# Nanobody design against a DUF4258 domain-containing protein from Archaea

Target sequence: MIIVVIISEHAKEQLVKSGITENEVIEAIKNCEIIFEEIDPRFGTKKYSKLPLGTKSLIVVWFINKNNEEEVITAYWRRNRKWEK

Starting nanobody, numbered sequentially along the chain: QVQLQESGGGLVQPGGSLRLSCSASGSTSNIYAMGWYRQALGKQRELVANIYSSGTTRYIDSVKGRFTISRDNAKNMVYLQMNSLKPEDTAVYFCNALKLTRGRDTYVYSYWGQGTQVTVSS

Predicted complex (target, then binder):
């Protein structure tokens, strides 16, 4: 069984601007918790995965495309709440 | 295009140990991660441990301190040393490899072995 994750050239450019590596994105999608989902007219169900990285977390936004592939929309850093330390 | 073969499963008593092995062959360039997943009867397959090309490792909480993943780069082998085994570790253990292609778009391909049974029972 092969599961295909896609990071488009456009998404890769945004990741570089934000200091996010492709490996971090792949890890978030494959092995981390989906913390939120929402319906979007363009993407269907948008999925938000969280990769904790110390005092901050990586949030990766992705969806299942028409080819049943995990496709990255965007990603961003979210600072962990201080009272949760 | 990547073939994975597991070995080392078997029947063991609680508190016992097993060492799983996984060999990778075929087009093994650009494998960025290898790891072990397990599937207990009636449950979904879950991550157990990963080792990345950087040497970094990751474990799920329930196996930390008991399981150790390691790699032999020269042989394209990945190992899972399982100590202090518990009945809840009973499952089929699958080797997994993630291979990347980095053209305009990045594609991640996941390859699976056939699995090896681990049974922890009195």
């Amino acid at each position: 069984m092969i599961i295909v994750v896609i990071i488009s050239e456009h998404a890769k450019e945004q990741l570089v601007k934000s200091g996010i590596t492709e490996n971090e994105v792949i890890e978030a999608i494959k092995n981390c918790e989906i913390i939120f989902e929402e319906i979007d007219p363009r993407f269907g169900t948008k999925k938000y995965s969280k990769l904790p990285l110390g005092t901050k977390s990586l949030i990766v936004v992705w969806f299942i495309n028409k080819n049943n592939e995990e496709e990255v929309i965007t990603a961003y850093w979210r600072r962990n709440r201080k009272w949760e330390k | 295009q990547v073939q994975l073969q597991e070995s080392g499963g078997g029947l063991v008593q609680p508190g016992g140990s097993l060492r799983l092995s996984c060999s990778a062959s075929g087009s093994t360039s650009n494998i960025y991660a290898m790891g072990w997943y397990r599937q207990a009867l009636g449950k979904q397959r879950e991550l157990v441990a990963n080792i990345y090309s950087s040497g970094t490792t990751r474990y799920i909480d329930s196996v930390k301190g008991r399981f150790t993943i390691s790699r032999d780069n020269a042989k394209n082998m990945v190992y899972l040393q399982m100590n202090s085994l518990k009945p809840e570790d009973t499952a089929v253990y699958f080797c997994n490899a993630l291979k990347l292609t980095r053209g305009r778009d990045t594609y991640v391909y996941s390859y699976w072995g056939q699995g090896t049974q681990v049974t922890v029972s009195s």

Every structure and binding outcome described here is computed, not measured.

## 1. Positions 98 and 105

With two CDR3 mutations, L to D at position 98 and D to S at position 105, the variant ranks far higher than the starting nanobody. L98 only grazes target I26, whereas D98 rests against target K30 and forms a salt bridge with it. S105 keeps the aspartate's contact with target S8 and its hydrogen bond to the backbone of target E9, and also reaches target I6. Binder N96 gains a hydrogen bond to K30.

Placing a negative charge beside K30 and removing one near E9 could both help, but their effects cannot be separated. This variant becomes the working design.

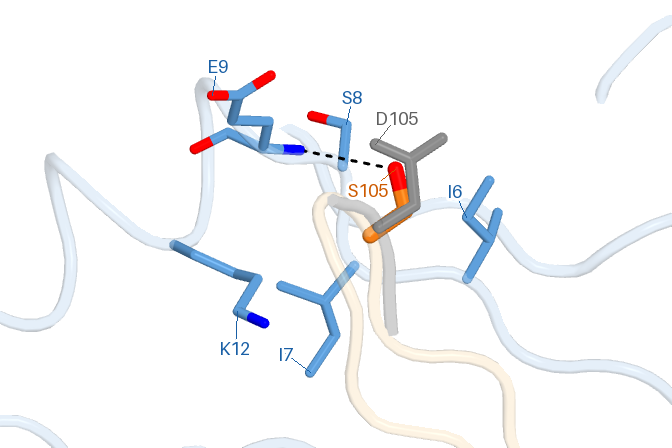
D to S at position 105, with the old side chain gray, the new one orange, and target I6, I7, S8, E9 and K12 blue. Throughout, dashed lines are the polar contacts of just the one model drawn; the text counts only contacts that most of the models share.

## 2. Positions 50 and 98

N to V at position 50 in CDR2, together with D to F at position 98, greatly reduces predicted binding. No reliable complex emerges. N50 makes only marginal contact with target N31, so the likelier cause is position 98, where phenylalanine cannot supply the salt bridge to target K30. Both mutations are dropped.

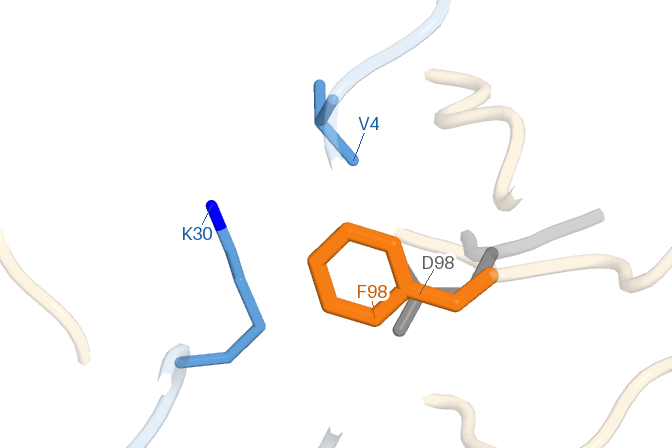
D to F at position 98, shown with target V4 and K30.

## 3. Position 106

The single CDR3 mutation T to L at position 106 is strongly disfavored by the calculation, which no longer settles on a binding mode. In the working design, T106 pairs its backbone with target I7 and hydrogen bonds to target K12 and E22. Leucine is larger and has no hydroxyl, so it probably crowds this spot while leaving the charged residues without a partner. Threonine stays.

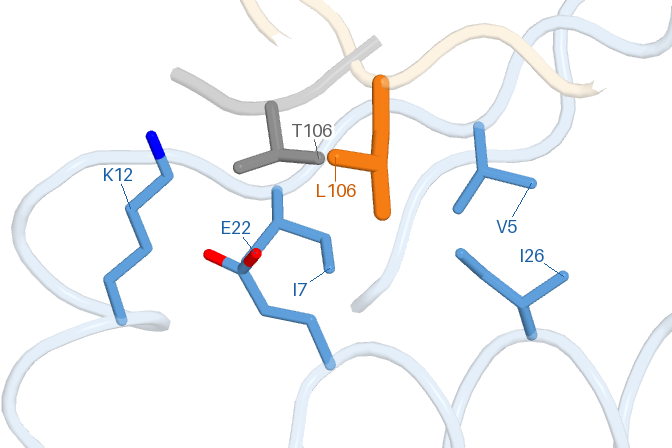
T to L at position 106, among target V5, I7, K12, E22 and I26.

## 4. Positions 96 and 106

For N to Y at position 96 with T to R at position 106, both in CDR3, the predicted effect is strongly negative. The nanobody's placement becomes uncertain. Tyrosine may be too large to reproduce the hydrogen bond from N96 to target K30. Arginine could in principle pair with target E22, but it also brings bulk and positive charge next to target K12. Neither is kept.

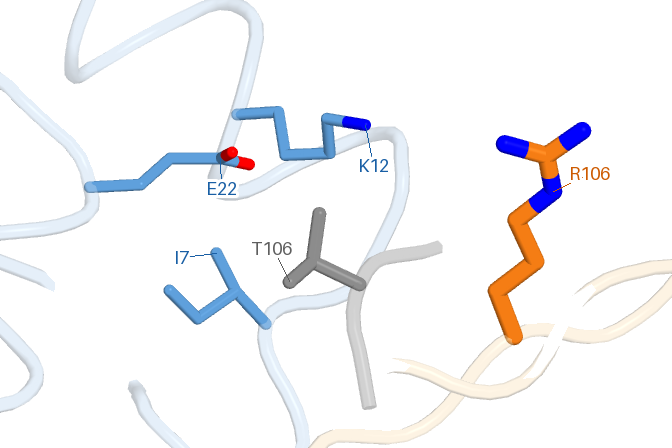
T to R at position 106, overlaid on the earlier design's pose with target I7, K12 and E22.

## 5. Positions 96 and 106

Changing N to T at position 96 and T to K at position 106 ranks far below the working design, and the pair is discarded. The model finds no dependable arrangement of the chains. T96 may be too short to reach target K30, and K106, like leucine and arginine, is longer than the threonine that fits by target K12 and E22.

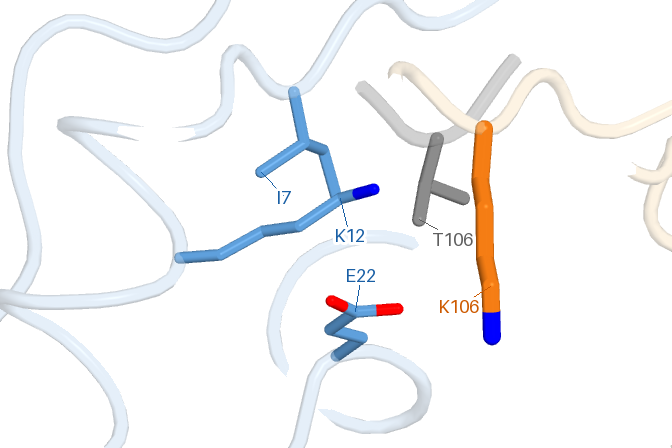
T to K at position 106, beside target I7, K12 and E22.

## 6. Positions 102, 108 and 110

This variant carries R to N at position 102, V to L at position 108 and S to W at position 110, and predicted binding is sharply reduced. No convincing complex forms, and all three CDR3 mutations are dropped. Asparagine cannot replace the salt bridge from R102 to target E22. V108 and S110 pair their backbones with target V5 and I3, as neighboring strands do in a β-sheet, and larger side chains may disturb that register.

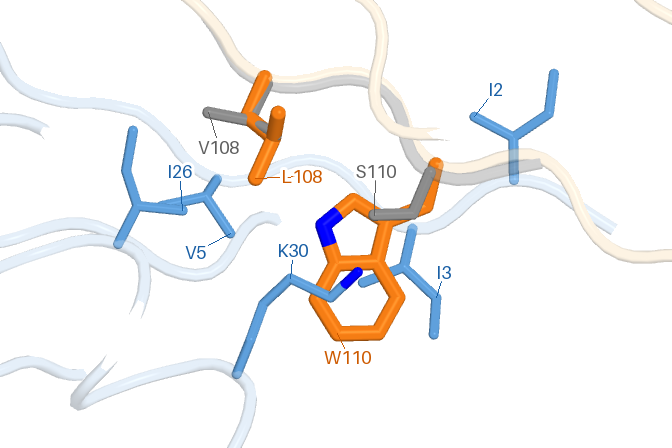
S to W at position 110 and V to L at position 108, overlaid on the earlier design's pose with target I2, I3, V5, I26 and K30.

## 7. Positions 50, 100 and 109

The calculation strongly disfavors N to H at position 50, L to Y at position 100 and Y to L at position 109 in combination. The binding mode is unresolved. N50 and L100 lie at the fringe of the target's helical surface, where rings might not fit. In CDR3, Y109 covers target I2 and V4, which leucine may do less well. No single cause can be identified, and the working design stands.

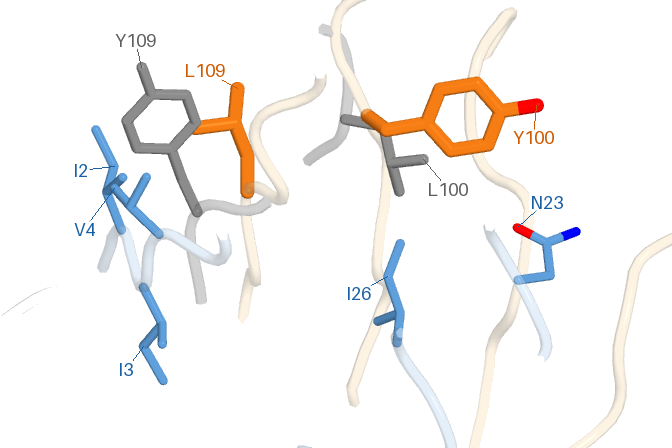
Y to L at position 109 and L to Y at position 100, with target I2, I3, V4, N23 and I26.

## 8. Positions 32, 105 and 109

Y to M at position 32 in CDR1, S to K at position 105 and Y to K at position 109 together rank much lower. The nanobody has no well-defined position on the target. Methionine lacks the hydroxyl with which Y32 can hydrogen bond to target N23. The lysines put charges where S105 meets target I6 and S8 and where Y109 meets target I2 and V4, plausibly a poor match for this largely hydrophobic stretch. None is retained.

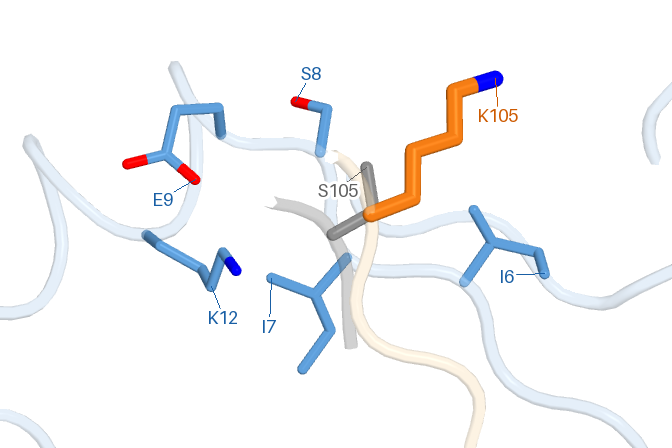
S to K at position 105, near target I6, I7, S8, E9 and K12.

## 9. Positions 104, 106 and 110

With R to S at position 104, T to Y at position 106 and S to E at position 110, the predicted effect is large and negative. No trustworthy structure of the complex results. Serine gives up the salt bridge from R104 to target E9, tyrosine is another bulky replacement for T106, and glutamate puts a charge next to hydrophobic target I3. Any of these could contribute, and all are discarded.

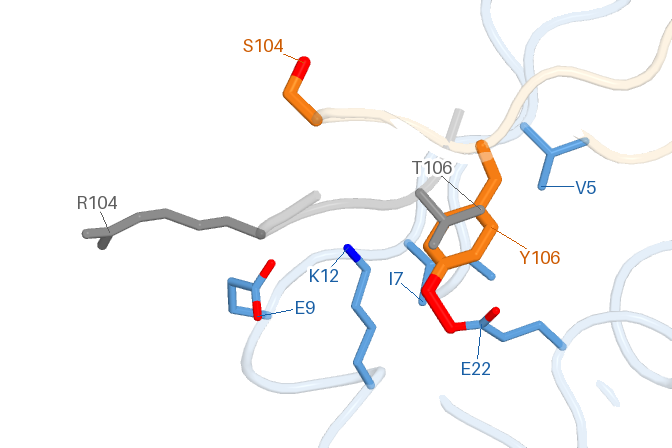
T to Y at position 106 and R to S at position 104, with target V5, I7, E9, K12 and E22.

## 10. Positions 102, 104 and 107

Predicted binding is much reduced by R to S at position 102, R to V at position 104 and Y to F at position 107. The model cannot place the nanobody reliably. Removing the CDR3 arginines forfeits the salt bridges to target E22 and E9, which seems more disruptive than removing the hydroxyl of Y107, a residue that lies against target I6. The working design is unchanged.

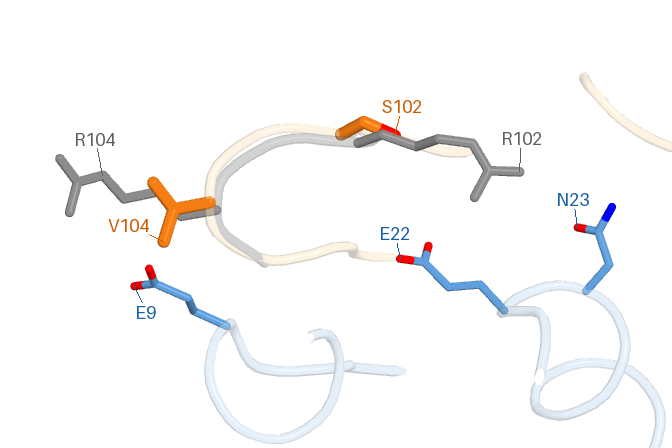
R to V at position 104 and R to S at position 102, with target E9, E22 and N23.

## 11. Positions 52, 103 and 108

A variant with Y to R at position 52, G to Q at position 103 and V to F at position 108 ranks lower. In CDR2, Y52 hydrogen bonds to target E27, but R52 finds no lasting partner despite its complementary charge. Q103 only brushes target K12, losing the backbone hydrogen bond made by glycine.

F108 keeps valine's contacts with target V5 and I26 and extends to target K30. Binder W112 also meets K30, while D98 stops packing against it. The lost contacts apparently outweigh the new ones, and the mutations are dropped.

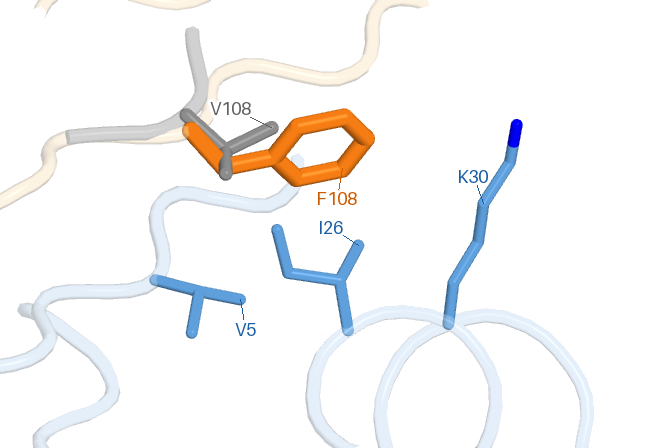
V to F at position 108, with target V5, I26 and K30.

## 12. Positions 105 and 107

S to K at position 105 with Y to F at position 107 is heavily disfavored by the calculation and is not kept. The chains adopt no clear arrangement. Phenylalanine preserves the ring that meets target I6, so suspicion falls more on the long, charged lysine near target S8, although neither mutation is tested alone.

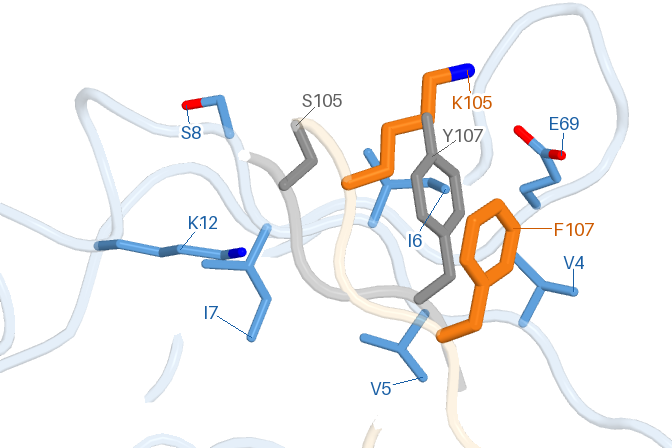
S to K at position 105 and Y to F at position 107, with target V4 to S8, K12 and E69.

## 13. Position 58

On its own, R to K at position 58 in CDR2 has a strongly negative predicted effect. The complex is no longer modelled with confidence. R58 lies against target E27 and forms a salt bridge with it. Lysine keeps the charge but lacks the flat guanidinium group, so geometry may matter in this setting, though the size of the drop is hard to explain. The working design keeps arginine.

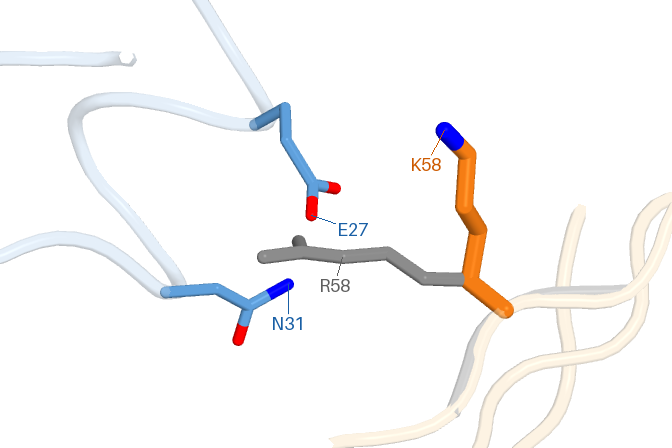
R to K at position 58, overlaid on the earlier design's pose with target E27 and N31.

## 14. Position 100

With L to I at position 100 in CDR3, predicted binding is improved. Leucine skims target N23 and I26, and isoleucine skims only I26, so the contacts do not explain the gain. A β-branched side chain may help hold the loop in shape. This variant is the new working design.

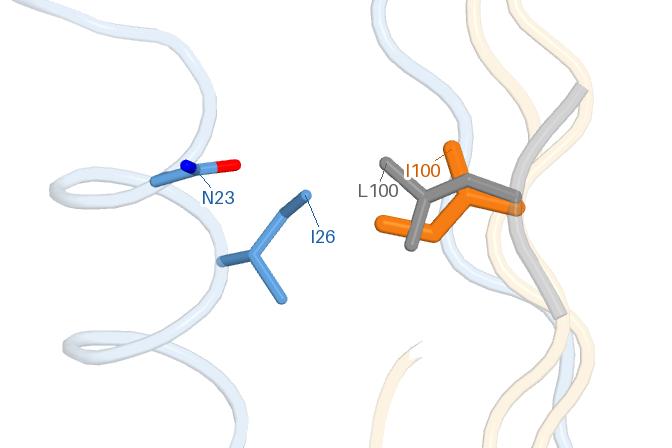
L to I at position 100, near target N23 and I26.

## 15. Position 32

Mutating Y to V at position 32 ranks far lower. Both side chains make only faint contact with target N23, but contacts shift elsewhere. Binder Y37 and L47, in the framework, lose target N31, and binder Y52 trades its hydrogen bond to target E27 for contact with N31. The effect is probably indirect, through how the nanobody sits on the helix. Valine is not adopted.

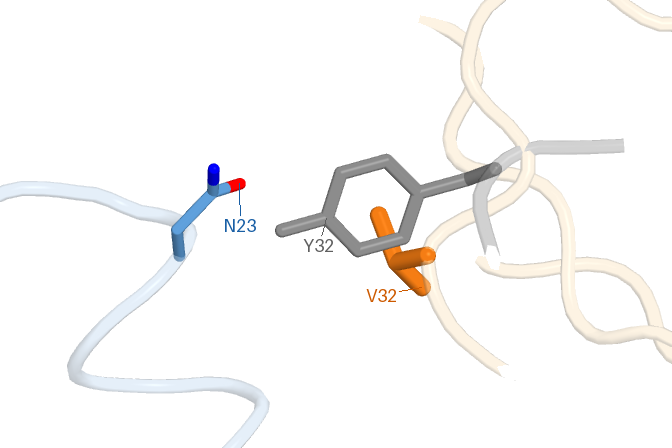
Y to V at position 32, beside target N23.

## 16. Positions 105 and 111

The pair S to T at position 105 and Y to I at position 111 markedly reduces predicted binding. T105 still touches target S8 but loses serine's hydrogen bond to the backbone of target E9. In CDR3, Y111 rests on target I2, whereas I111 makes no consistent contact. Both ends of the paired strand appear to loosen, and a new hydrogen bond from binder Y37 to target K30 does not compensate. Both mutations are dropped.

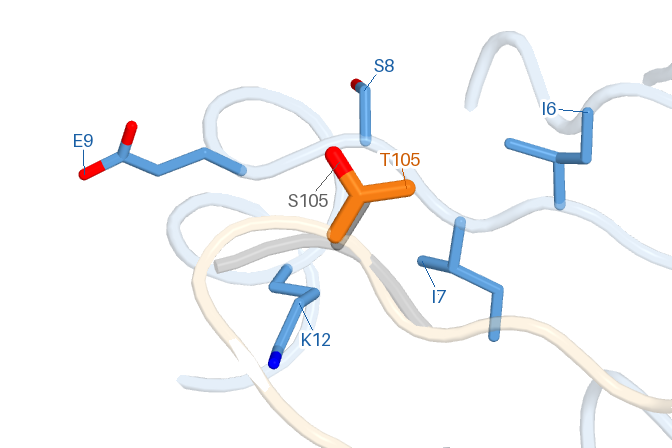
S to T at position 105, with target I6, I7, S8, E9 and K12.

## 17. Positions 32, 58 and 107

The combination of Y to D at position 32, R to G at position 58 and Y to I at position 107 is favored by the calculation. Neither D32 nor G58 keeps a stable target contact, so the salt bridge to target E27 disappears. I107 lies against target I6 as tyrosine did, and its β-branched shape suits a strand.

Binder Y37 leaves target N31 and hydrogen bonds to target E27 and K30, while binder Y52 releases E27. Removing R58 may make room for this rearrangement, which lysine might not allow, but no mutation can be credited alone. All three are carried forward.

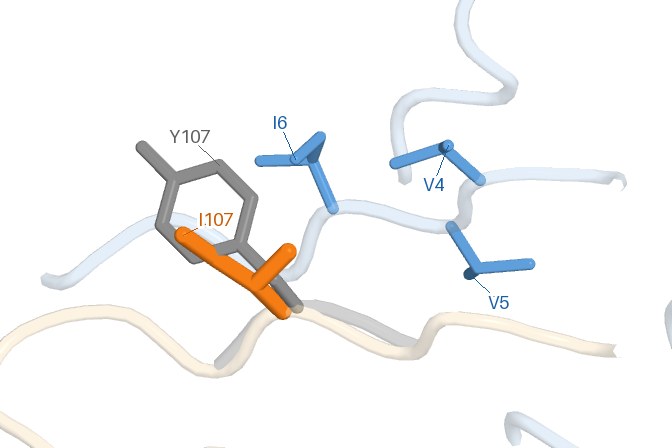
Y to I at position 107, with target V4, V5 and I6.

## Final design

Variant 17 is the best design overall and ranks far above the start, with a confidently predicted interface. It carries D32, G58, D98, I100, S105 and I107.

Final sequence: QVQLQESGGGLVQPGGSLRLSCSASGSTSNIDAMGWYRQALGKQRELVANIYSSGTTGYIDSVKGRFTISRDNAKNMVYLQMNSLKPEDTAVYFCNADKITRGRSTIVYSYWGQGTQVTVSS

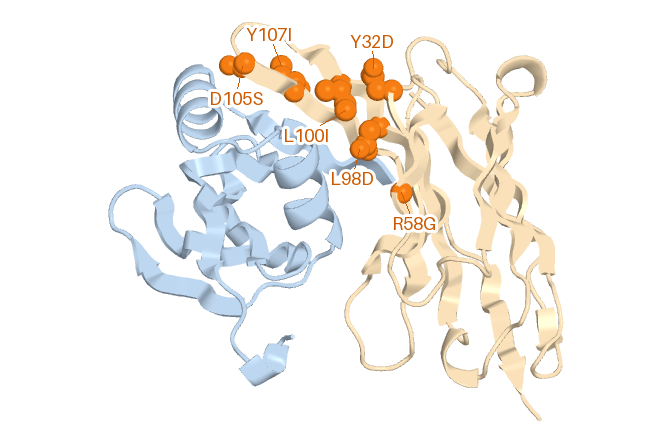
The final complex, with the target pale blue, the nanobody pale orange, and side chains that differ from the start as orange spheres.

## What this target wants from a binder

The predictions favor a binder that runs a strand alongside the target's N-terminal strand. Binder T106, V108, S110 and W112 pair their backbones with target I7, V5, I3 and M1. Between them, the hydrophobic side chains of binder I107, Y109 and Y111 cover target I6, V4 and I2.

Around that strand, the favored designs match the target's charges. Binder R102 and R104 meet target E22 and E9, while binder D98, N96 and Y37 engage target K30. Small residues suit the approach to the strand: glycine at 103, serine at 105 and especially threonine at 106, between target K12 and E22. Isoleucine is preferred over leucine at 100.

The calculations argue against a larger side chain at 106 and, less directly because these changes come in combinations, against removing the CDR3 arginines or D98, or adding charge along the hydrophobic strand. Binder positions 32 and 58 depend on context: valine and lysine, respectively, are strongly disfavored there as single mutations, yet aspartate and glycine appear in the best design, where Y37 engages target E27.